# Mutating a minibinder against a DUF5333 family protein

The target is a DUF5333 family protein from unclassified Shimia.

Target sequence: MKLRFVFAVGLGVVSIGSPALAQSKYDVFVGQYMAAAHVVTNCDEFTVSSAQEAGTIAKTQEGLRRQKVLKSLFYGKTAWLNAQGDSTLSERGVDPKNTKKICRFGRAVVGTDDAIGRFLGKK

Starting binder: DVIEEILDLLSPYISPDKLKRVKKLLKKAKKDGDFPLAIAAIFYAGYRYMDEDTRKKLEELVEKYKKQ

Predicted structure:
């Protein structure tokens, strides 16, 4: 269980905005998939699992409900989905605006059990 | 066609080669129903570099794309 890390406005513990930003396991998973999709858009050498396959991975590897993951991926708002991906890359120390670092990250994790890398393949 | 409207909005912000790749991704995603890949492609290709008015227009087009 992830402790609530709060980004409360005006509080001293870098809790800036955190109560509204506490993530469920579903949000974490969606961010991991969107991060992989961001790698593919920046780096022509990779493929990414389909969203349907990601739903299967969510069920088999994380014990998440497939349909709930798919609802988030297919019906989530554009800005929210991309923010989950950007946050996930940033948490890994990857600047989401830096194509070279994104590609380096992709090469480091493709073909591994990494939480993002599991969605990536080499062309 | 929503895909062509999206590409028209993206074209000032990315190279022709990247635009061609985005077009392929949008067509594949629509055929396969894989909207998250389409959304990622649009965002990284141009959305983050757009002014606010263009972003709102693109978001409206993306919502139409997802519903079709």
């Amino acid at each position: 269980m992830k402790l609530r890390f709060v980004f409360a406005v005006g509080l001293g513990v870098v809790s800036i905005g955190s109560p509204a930003l506490a993530q469920s396991k579903y949000d974490v998973f969606v961010g991991q998939y969107m991060a992989a999709a961001h790698v593919v858009t920046n780096c022509d050498e990779f493929t990414v699992s389909s969203a349907q396959e990601a739903g299967t991975i969510a069920k088999t590897q994380e014990g998440l409900r497939r349909q709930k993951v798919l609802k988030s991926l297919f019906y989530g708002k554009t800005a929210w989905l991309n923010a989950q991906g950007d946050s996930t890359l940033s948490e890994r120390g990857v600047d989401p605006k830096n194509t070279k670092k994104i590609c380096r990250f992709g090469r480091a994790v493709v073909g591994t059990d990494d939480a993002i890398g599991r969605f990536l393949g080499k062309k | 066609d929503v895909i062509e409207e999206i590409l028209d909005l993206l074209s000032p912000y990315i190279s022709p080669d990247k635009l061609k790749r985005v077009k392929k991704l949008l067509k594949k995603a629509k055929k396969d129903g894989d909207f998250p890949l389409a959304i990622a492609a649009i965002f990284y290709a141009g959305y983050r570099y757009m002014d606010e008015d263009t972003r709102k227009k693109l978001e409206e087009l993306v919502e139409k794309y997802k519903k079709q």

Every structure and binding effect described here is computed, not measured.

## V62T

Swapped into the starting design, V62T leaves predicted binding about the same. V62, on the binder's fourth helix, only grazes target T78, and the similarly sized but more polar threonine finds no lasting partner. Elsewhere, binder R48 gains a hydrogen bond to the backbone of target P96, to no evident benefit. The starting design remains the running best.

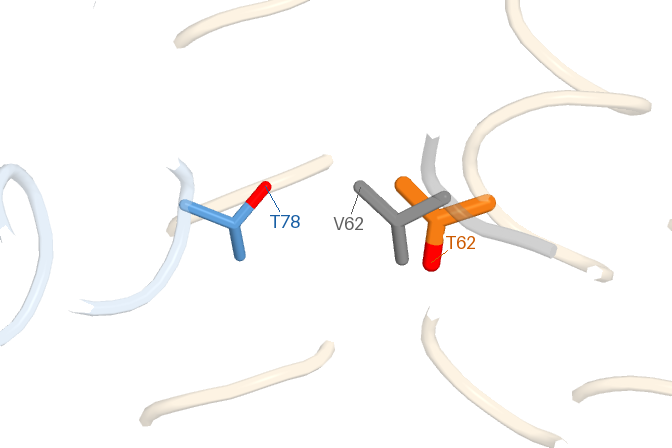
V62T beside target T78, with the old side chain gray, the new one orange and the target blue. Only one of the repeated predictions is pictured each time, with dashes for its possible hydrogen bonds; only those that persist from model to model count as bonds in the text.

## E59D and K66R

Once E59D and K66R are introduced, the binder is predicted to bind more tightly. Both sit on helix 4. Where K66 merely brushes target F74 and G76, arginine hydrogen-bonds to both backbones and rests against target Y75. Its guanidinium group has several donors, which suits exposed carbonyls. D59 just reaches target T78, and binder F43 and Y47 pick up target H38 and T78, respectively. The mutations are not tested apart, so they share the credit, and both are carried forward.

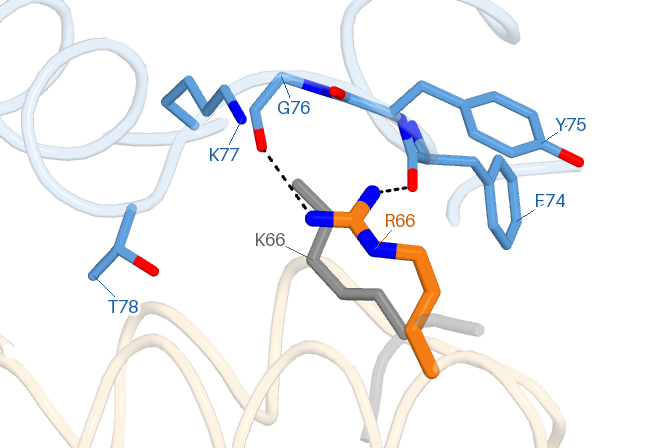
K66R with target F74, Y75 and G76.

## F35L, P36V and I39V

With F35L, P36V and I39V in place, the binder is expected to bind far worse. These helix 3 residues normally cover a largely hydrophobic patch: F35 meets target F74, P36 meets target Y33, A51, L73 and F74, and I39 meets target T78 and L81. The mutant cannot be placed reliably on the target and is dropped. All the replacements are nonpolar, which suggests that shape matters here as well as hydrophobicity.

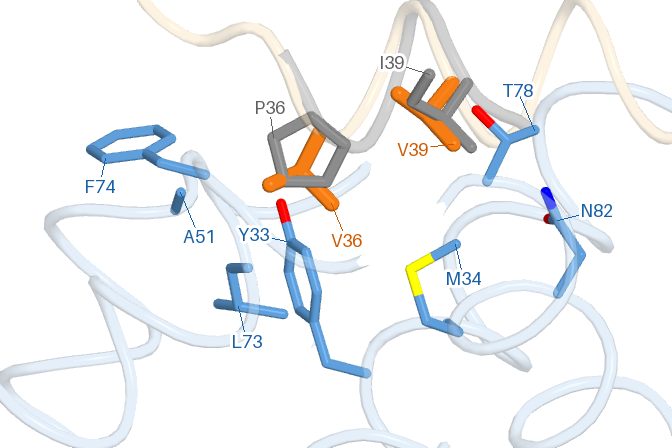
P36V and I39V among target Y33, A51, L73, F74 and T78.

## L25T and Y49G

Made in the running best, L25T and Y49G sharply impair predicted binding. L25 on helix 2 leans on target T41, and Y49 in a binder loop lies against target K97. Neither replacement keeps a steady contact, and binder Y44 also loses target T41. The smaller side chains probably leave too little surface buried, and glycine may loosen the loop. Neither is kept.

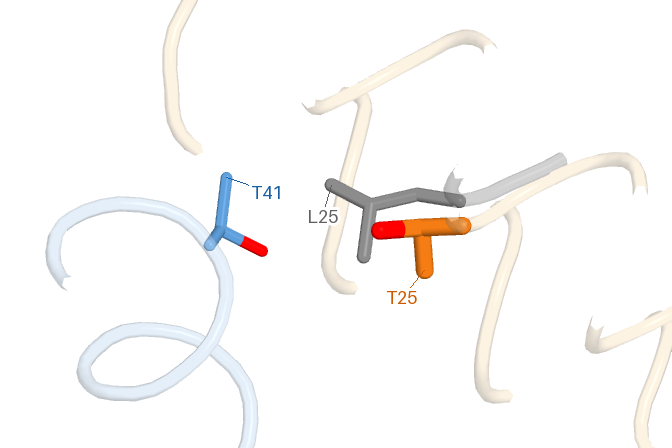
L25T next to target T41.

## R21A and F43L

Once R21A and F43L are made, modelled binding is far looser. R21, on helix 2, hydrogen-bonds to the backbone of target V40 and T41 and forms a salt bridge with target D44, none of which an alanine side chain can do. F43, on helix 3, lies against target H38, N82 and D86. The mutant yields no trustworthy complex, so I cannot divide the blame. The running best stands.

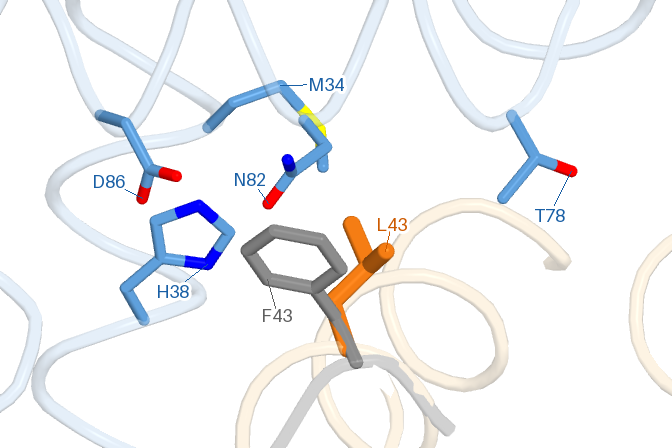
F43L with target H38, N82 and D86.

## A40E, Y44F and Y49W

With A40E, Y44F and Y49W in place, predicted binding is far worse. In the running best, A40 on helix 3 sits against target A37, Y44 against target T41 and N42, and Y49 against target K97. Forcing a charged glutamate into a contact between alanines could be costly, but the mutant's pose is uncertain, and the altered rings may also contribute. All three are discarded.

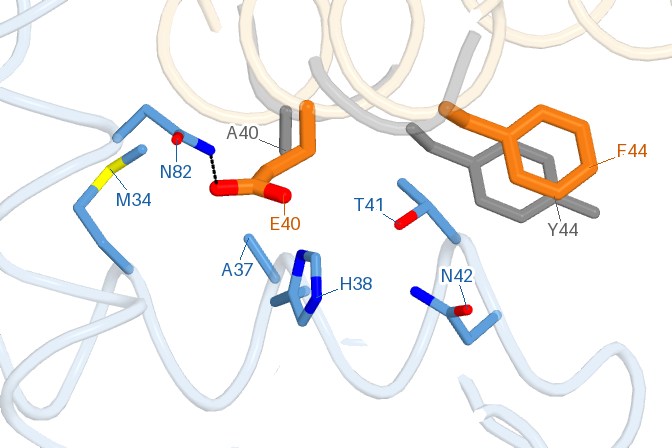
A40E and Y44F near target A37, T41 and N42.

## L25E and D34L

Swapped into the running best, L25E and D34L greatly weaken computed binding. Glutamate loses the leucine's contact with target T41, while binder loop position 34 trades a hydrogen bond to target Y33 for packing against target S50. Binder L37 and Y44 gain contacts, but R21, I39 and Y47 each lose some. Both mutants with a polar residue at 25 fare badly, hinting that it should stay nonpolar, though neither isolates it. This pair is not kept.

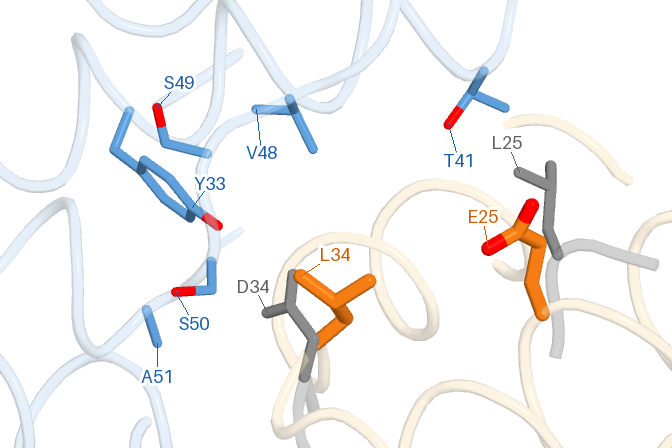
D34L and L25E with target Y33, T41 and S50.

## P36M and F43L

Once P36M and F43L are introduced, the binder is predicted to hold the target far more loosely. Proline is compact and suits the start of helix 3, where it nestles among target Y33, A51, L73 and F74. A long, flexible methionine may fit less well, but there is no dependable pose to check, and F43 changes too. Both mutations are left behind.

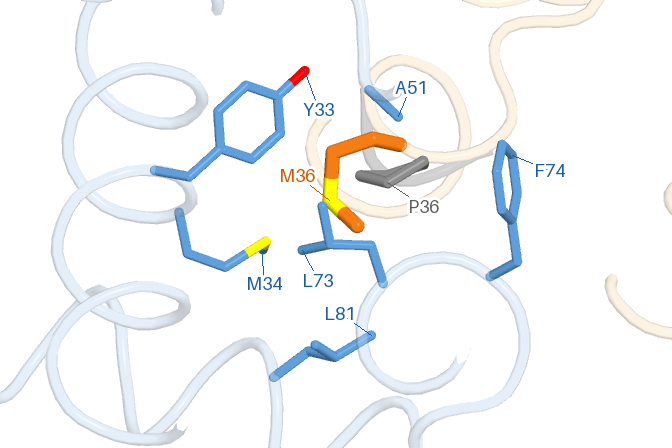
P36M among target Y33, A51, L73 and F74.

## R48A

With R48A in place, the binder is expected to bind worse. This loop arginine pairs with target D86 and lies along target K97, whereas alanine holds neither. Binder P36, I39 and F43 also lose contacts, with target F74, N82 and H38 respectively. In this pose, the arginine seems to help seat helix 3, and the running best retains it.

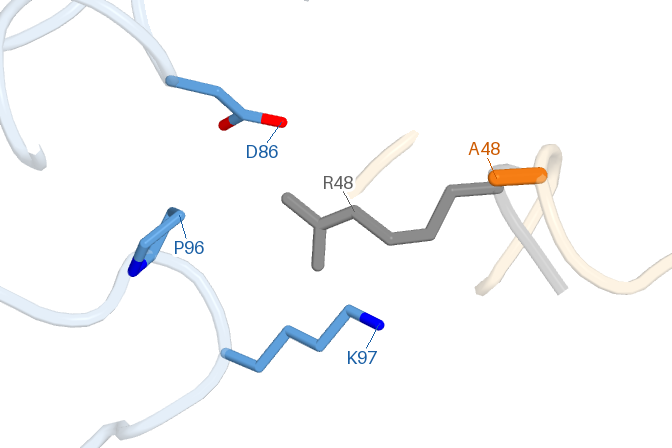
R48A beside target D86, P96 and K97.

## R21E, A41R and D59E

Put into the running best, R21E, A41R and D59E severely impair predicted binding. R21E reverses the charge facing target D44, A41R puts a long, charged side chain where alanine just reaches target T41, and D59E restores the original residue near target T78. No reliable complex emerges, so contacts cannot tell us which matters. None is carried forward.

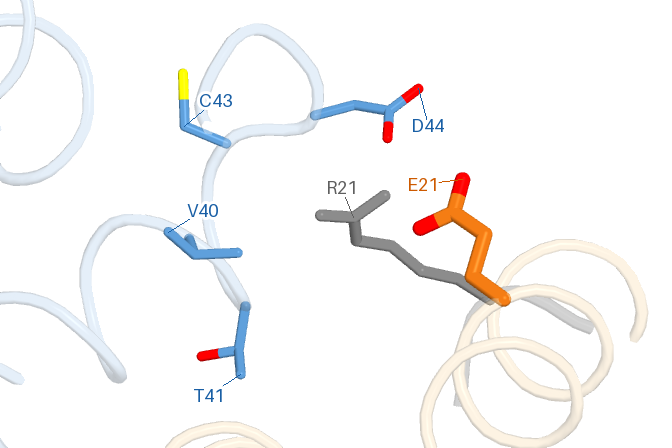
R21E near target V40, T41 and D44, with the mutant laid onto the earlier design's pose.

## P36L, A40S and F43L

Once P36L, A40S and F43L are made, computed binding is far weaker. Along helix 3, they add bulk against target A51 and L73, put a hydroxyl against target A37 and remove the ring beside target H38. The model again finds no convincing placement, and the mutant is dropped. Each appearance of F43L so far comes with other mutations, so its own effect cannot be read from them.

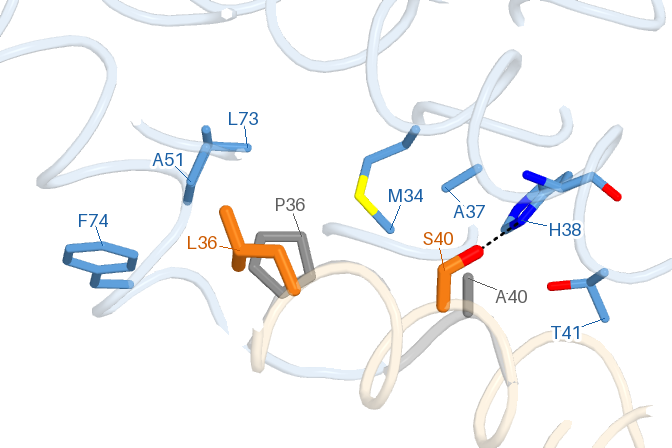
P36L and A40S with target A37, A51, L73 and F74.

## A41L, Y44M and R48S

With A41L, Y44M and R48S in place, the binder is predicted to bind far better. The pose shifts. Whereas Y44 rests on target T41 and N42, methionine settles among target M34, A37, H38, N82 and G85, with a backbone hydrogen bond to H38. Its flexible, nonpolar chain plausibly suits this space between two target helices. L41 lightly touches target A37, V40 and T41, and S48 gives up the salt bridge to target D86, which now appears dispensable.

On binder helix 2, K18, R21 and V22 take over target T41 from L25, while binder D34 and P36 let go of target Y33. No single mutation can claim the gain, and all three enter the running best.

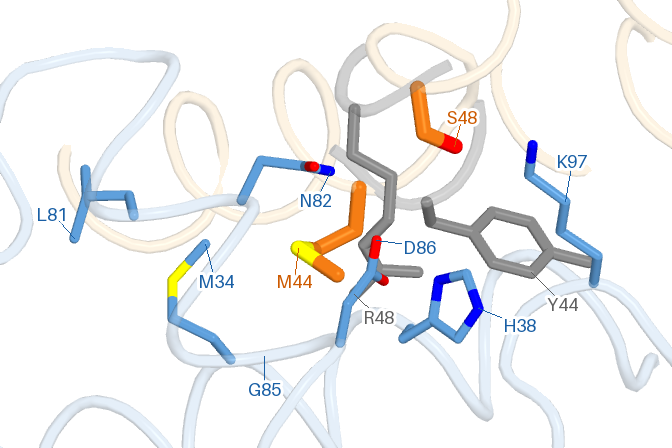
Y44M and R48S with target M34, H38, N82, D86 and K97, the earlier binder laid onto the mutant's pose.

## R21K

Swapped into this running best, R21K sharply reduces predicted binding. Arginine hydrogen-bonds to the backbone of target T41, lies against T41 and N42, and pairs with target D44. Lysine only skims D44. The charge is unchanged, so in this background the loss probably reflects the shorter side chain's failure to engage the end of the target helix.

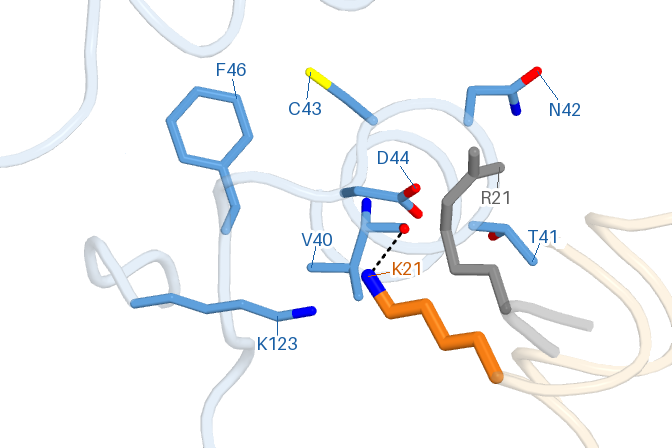
R21K beside target T41, N42 and D44.

## R21K, L25V and R66Q

Once R21K, L25V and R66Q are combined, modelled binding is again far looser. Besides the lysine, the mutant shortens L25, now against target V40, and removes the guanidinium that binds the backbone of target F74 and G76. Its pose is unresolved. Since R21K alone is already very damaging here, we learn little about the other two, and none is kept.

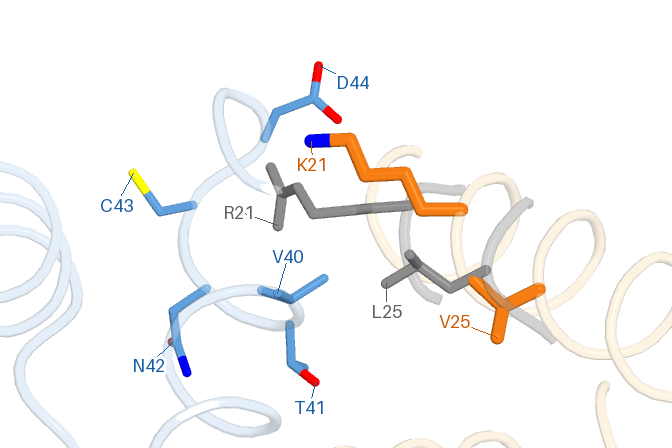
R21K and L25V near target V40, T41 and D44.

## P36I

With P36I in place, the binder is expected to bind about as before. Isoleucine keeps the proline's contacts with target A51 and F74 and extends to target L70 and L73. However, binder F35 loses target F74 and binder L37 loses target Y33, so gains and losses may cancel. Proline is apparently not essential in this pose, but it stays in the running best.

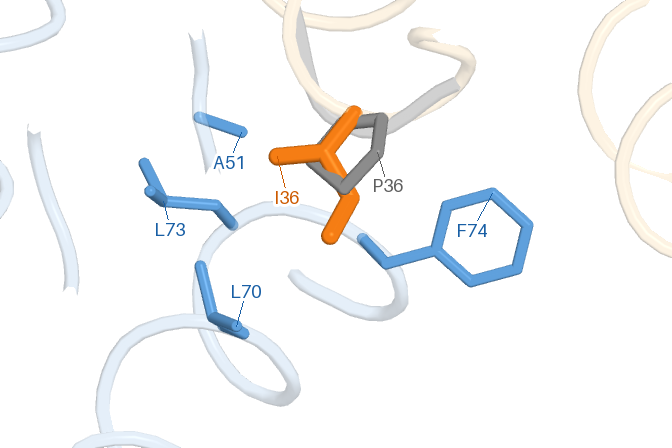
P36I among target A51, L70, L73 and F74.

## F43L

Made alone in the running best, F43L improves predicted binding. Leucine does what phenylalanine does in the shifted pose, lying against target T78 and L81 with a backbone hydrogen bond to target N82. The gains are elsewhere: binder P36 meets target L73, L41 closes on target A37, and A45 reaches target T41. Perhaps the smaller side chain lets helix 3 sit more snugly. The earlier losses with F43L may then reflect its companion mutations or the earlier pose. It is carried forward.

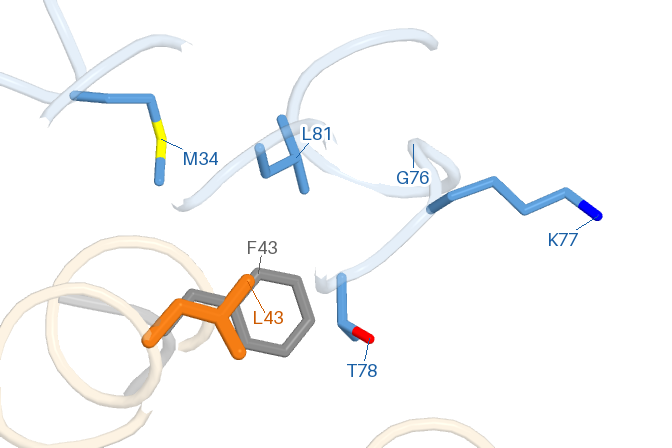
F43L with target M34, T78 and L81.

## R21E

Once R21E is introduced alone, the binder is predicted to bind much as before. Glutamate loses the hydrogen bond to target T41 and brings a like charge close to target D44, and binder L41 slips from target A37. A new salt bridge from E21 to target K123 may compensate. The running best keeps arginine.

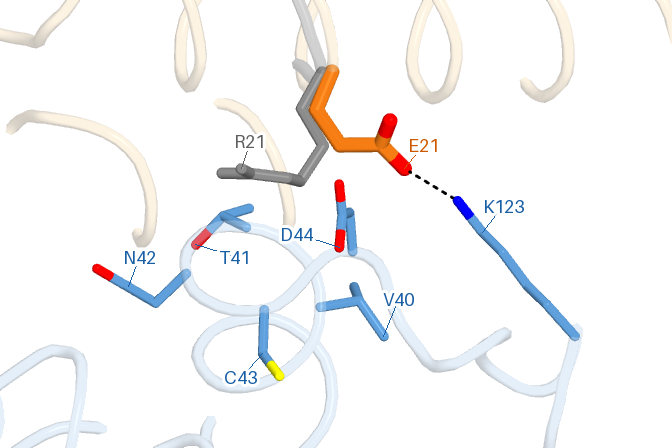
R21E with target T41, D44 and K123.

## R21K in the L43 background

With R21K in place alongside L43, computed binding is about the same. Lysine lacks the arginine's salt bridge, but this time it rests against target D44 and hydrogen-bonds to the backbone of target N42. That foothold may be why a previously costly mutation is now tolerated, although the contacts do not show how binder L43 permits it. Arginine stays.

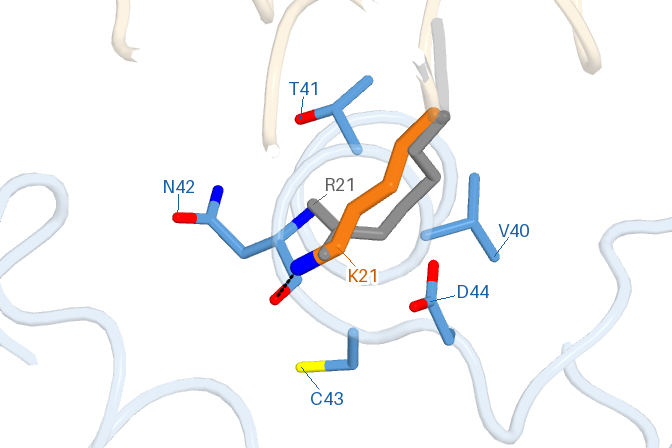
R21K near target T41, N42 and D44.

## The overall best design

The best design carries A41L, F43L, Y44M, R48S, E59D and K66R. It is predicted to bind far better than the start, with a confidently modelled interface.

Final binder: DVIEEILDLLSPYISPDKLKRVKKLLKKAKKDGDFPLAIALILMAGYSYMDEDTRKKLDELVEKYRKQ

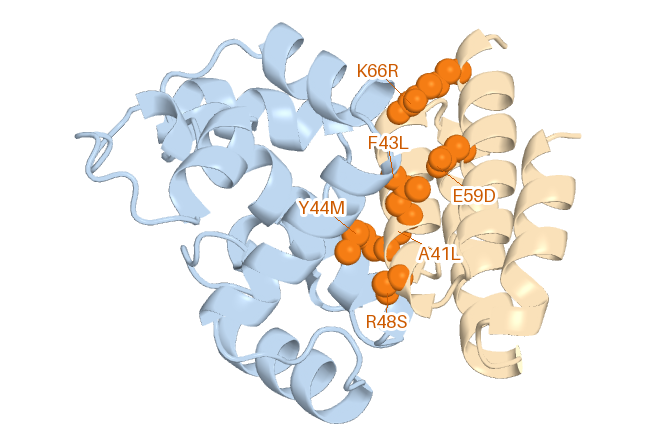
The whole final complex, with the target pale blue, the binder pale orange and side chains that differ from the start as orange spheres.

## What this target wants from a binder

The predictions favor a nonpolar face on binder helix 3, with flexible or aliphatic side chains at its center. M44 reaches between the target helices bearing H38 and N82, L43 covers target T78 and L81, and L41 meets target A37. F35, P36 and I39 gather around target F74, with isoleucine tolerated at 36, and the small A40 sits against target M34.

At the edges, they favor hydrogen bonds to the target backbone. Binder R66 holds target F74 and G76, while D59 bonds to nearby target T78. Binder R21 engages target T41 and D44, and arginine is the safest choice there, since lysine and glutamate match it only in the final background.

They argue against trimming a contact with nothing to replace it, as in R48A. More tentatively, because the evidence comes from combined mutations, they disfavor polar residues at binder positions 25 and 40, glycine at 49, and reshaping 35, 36 and 39 together. As R21K shows, a mutation's predicted effect can depend strongly on the rest of the binder.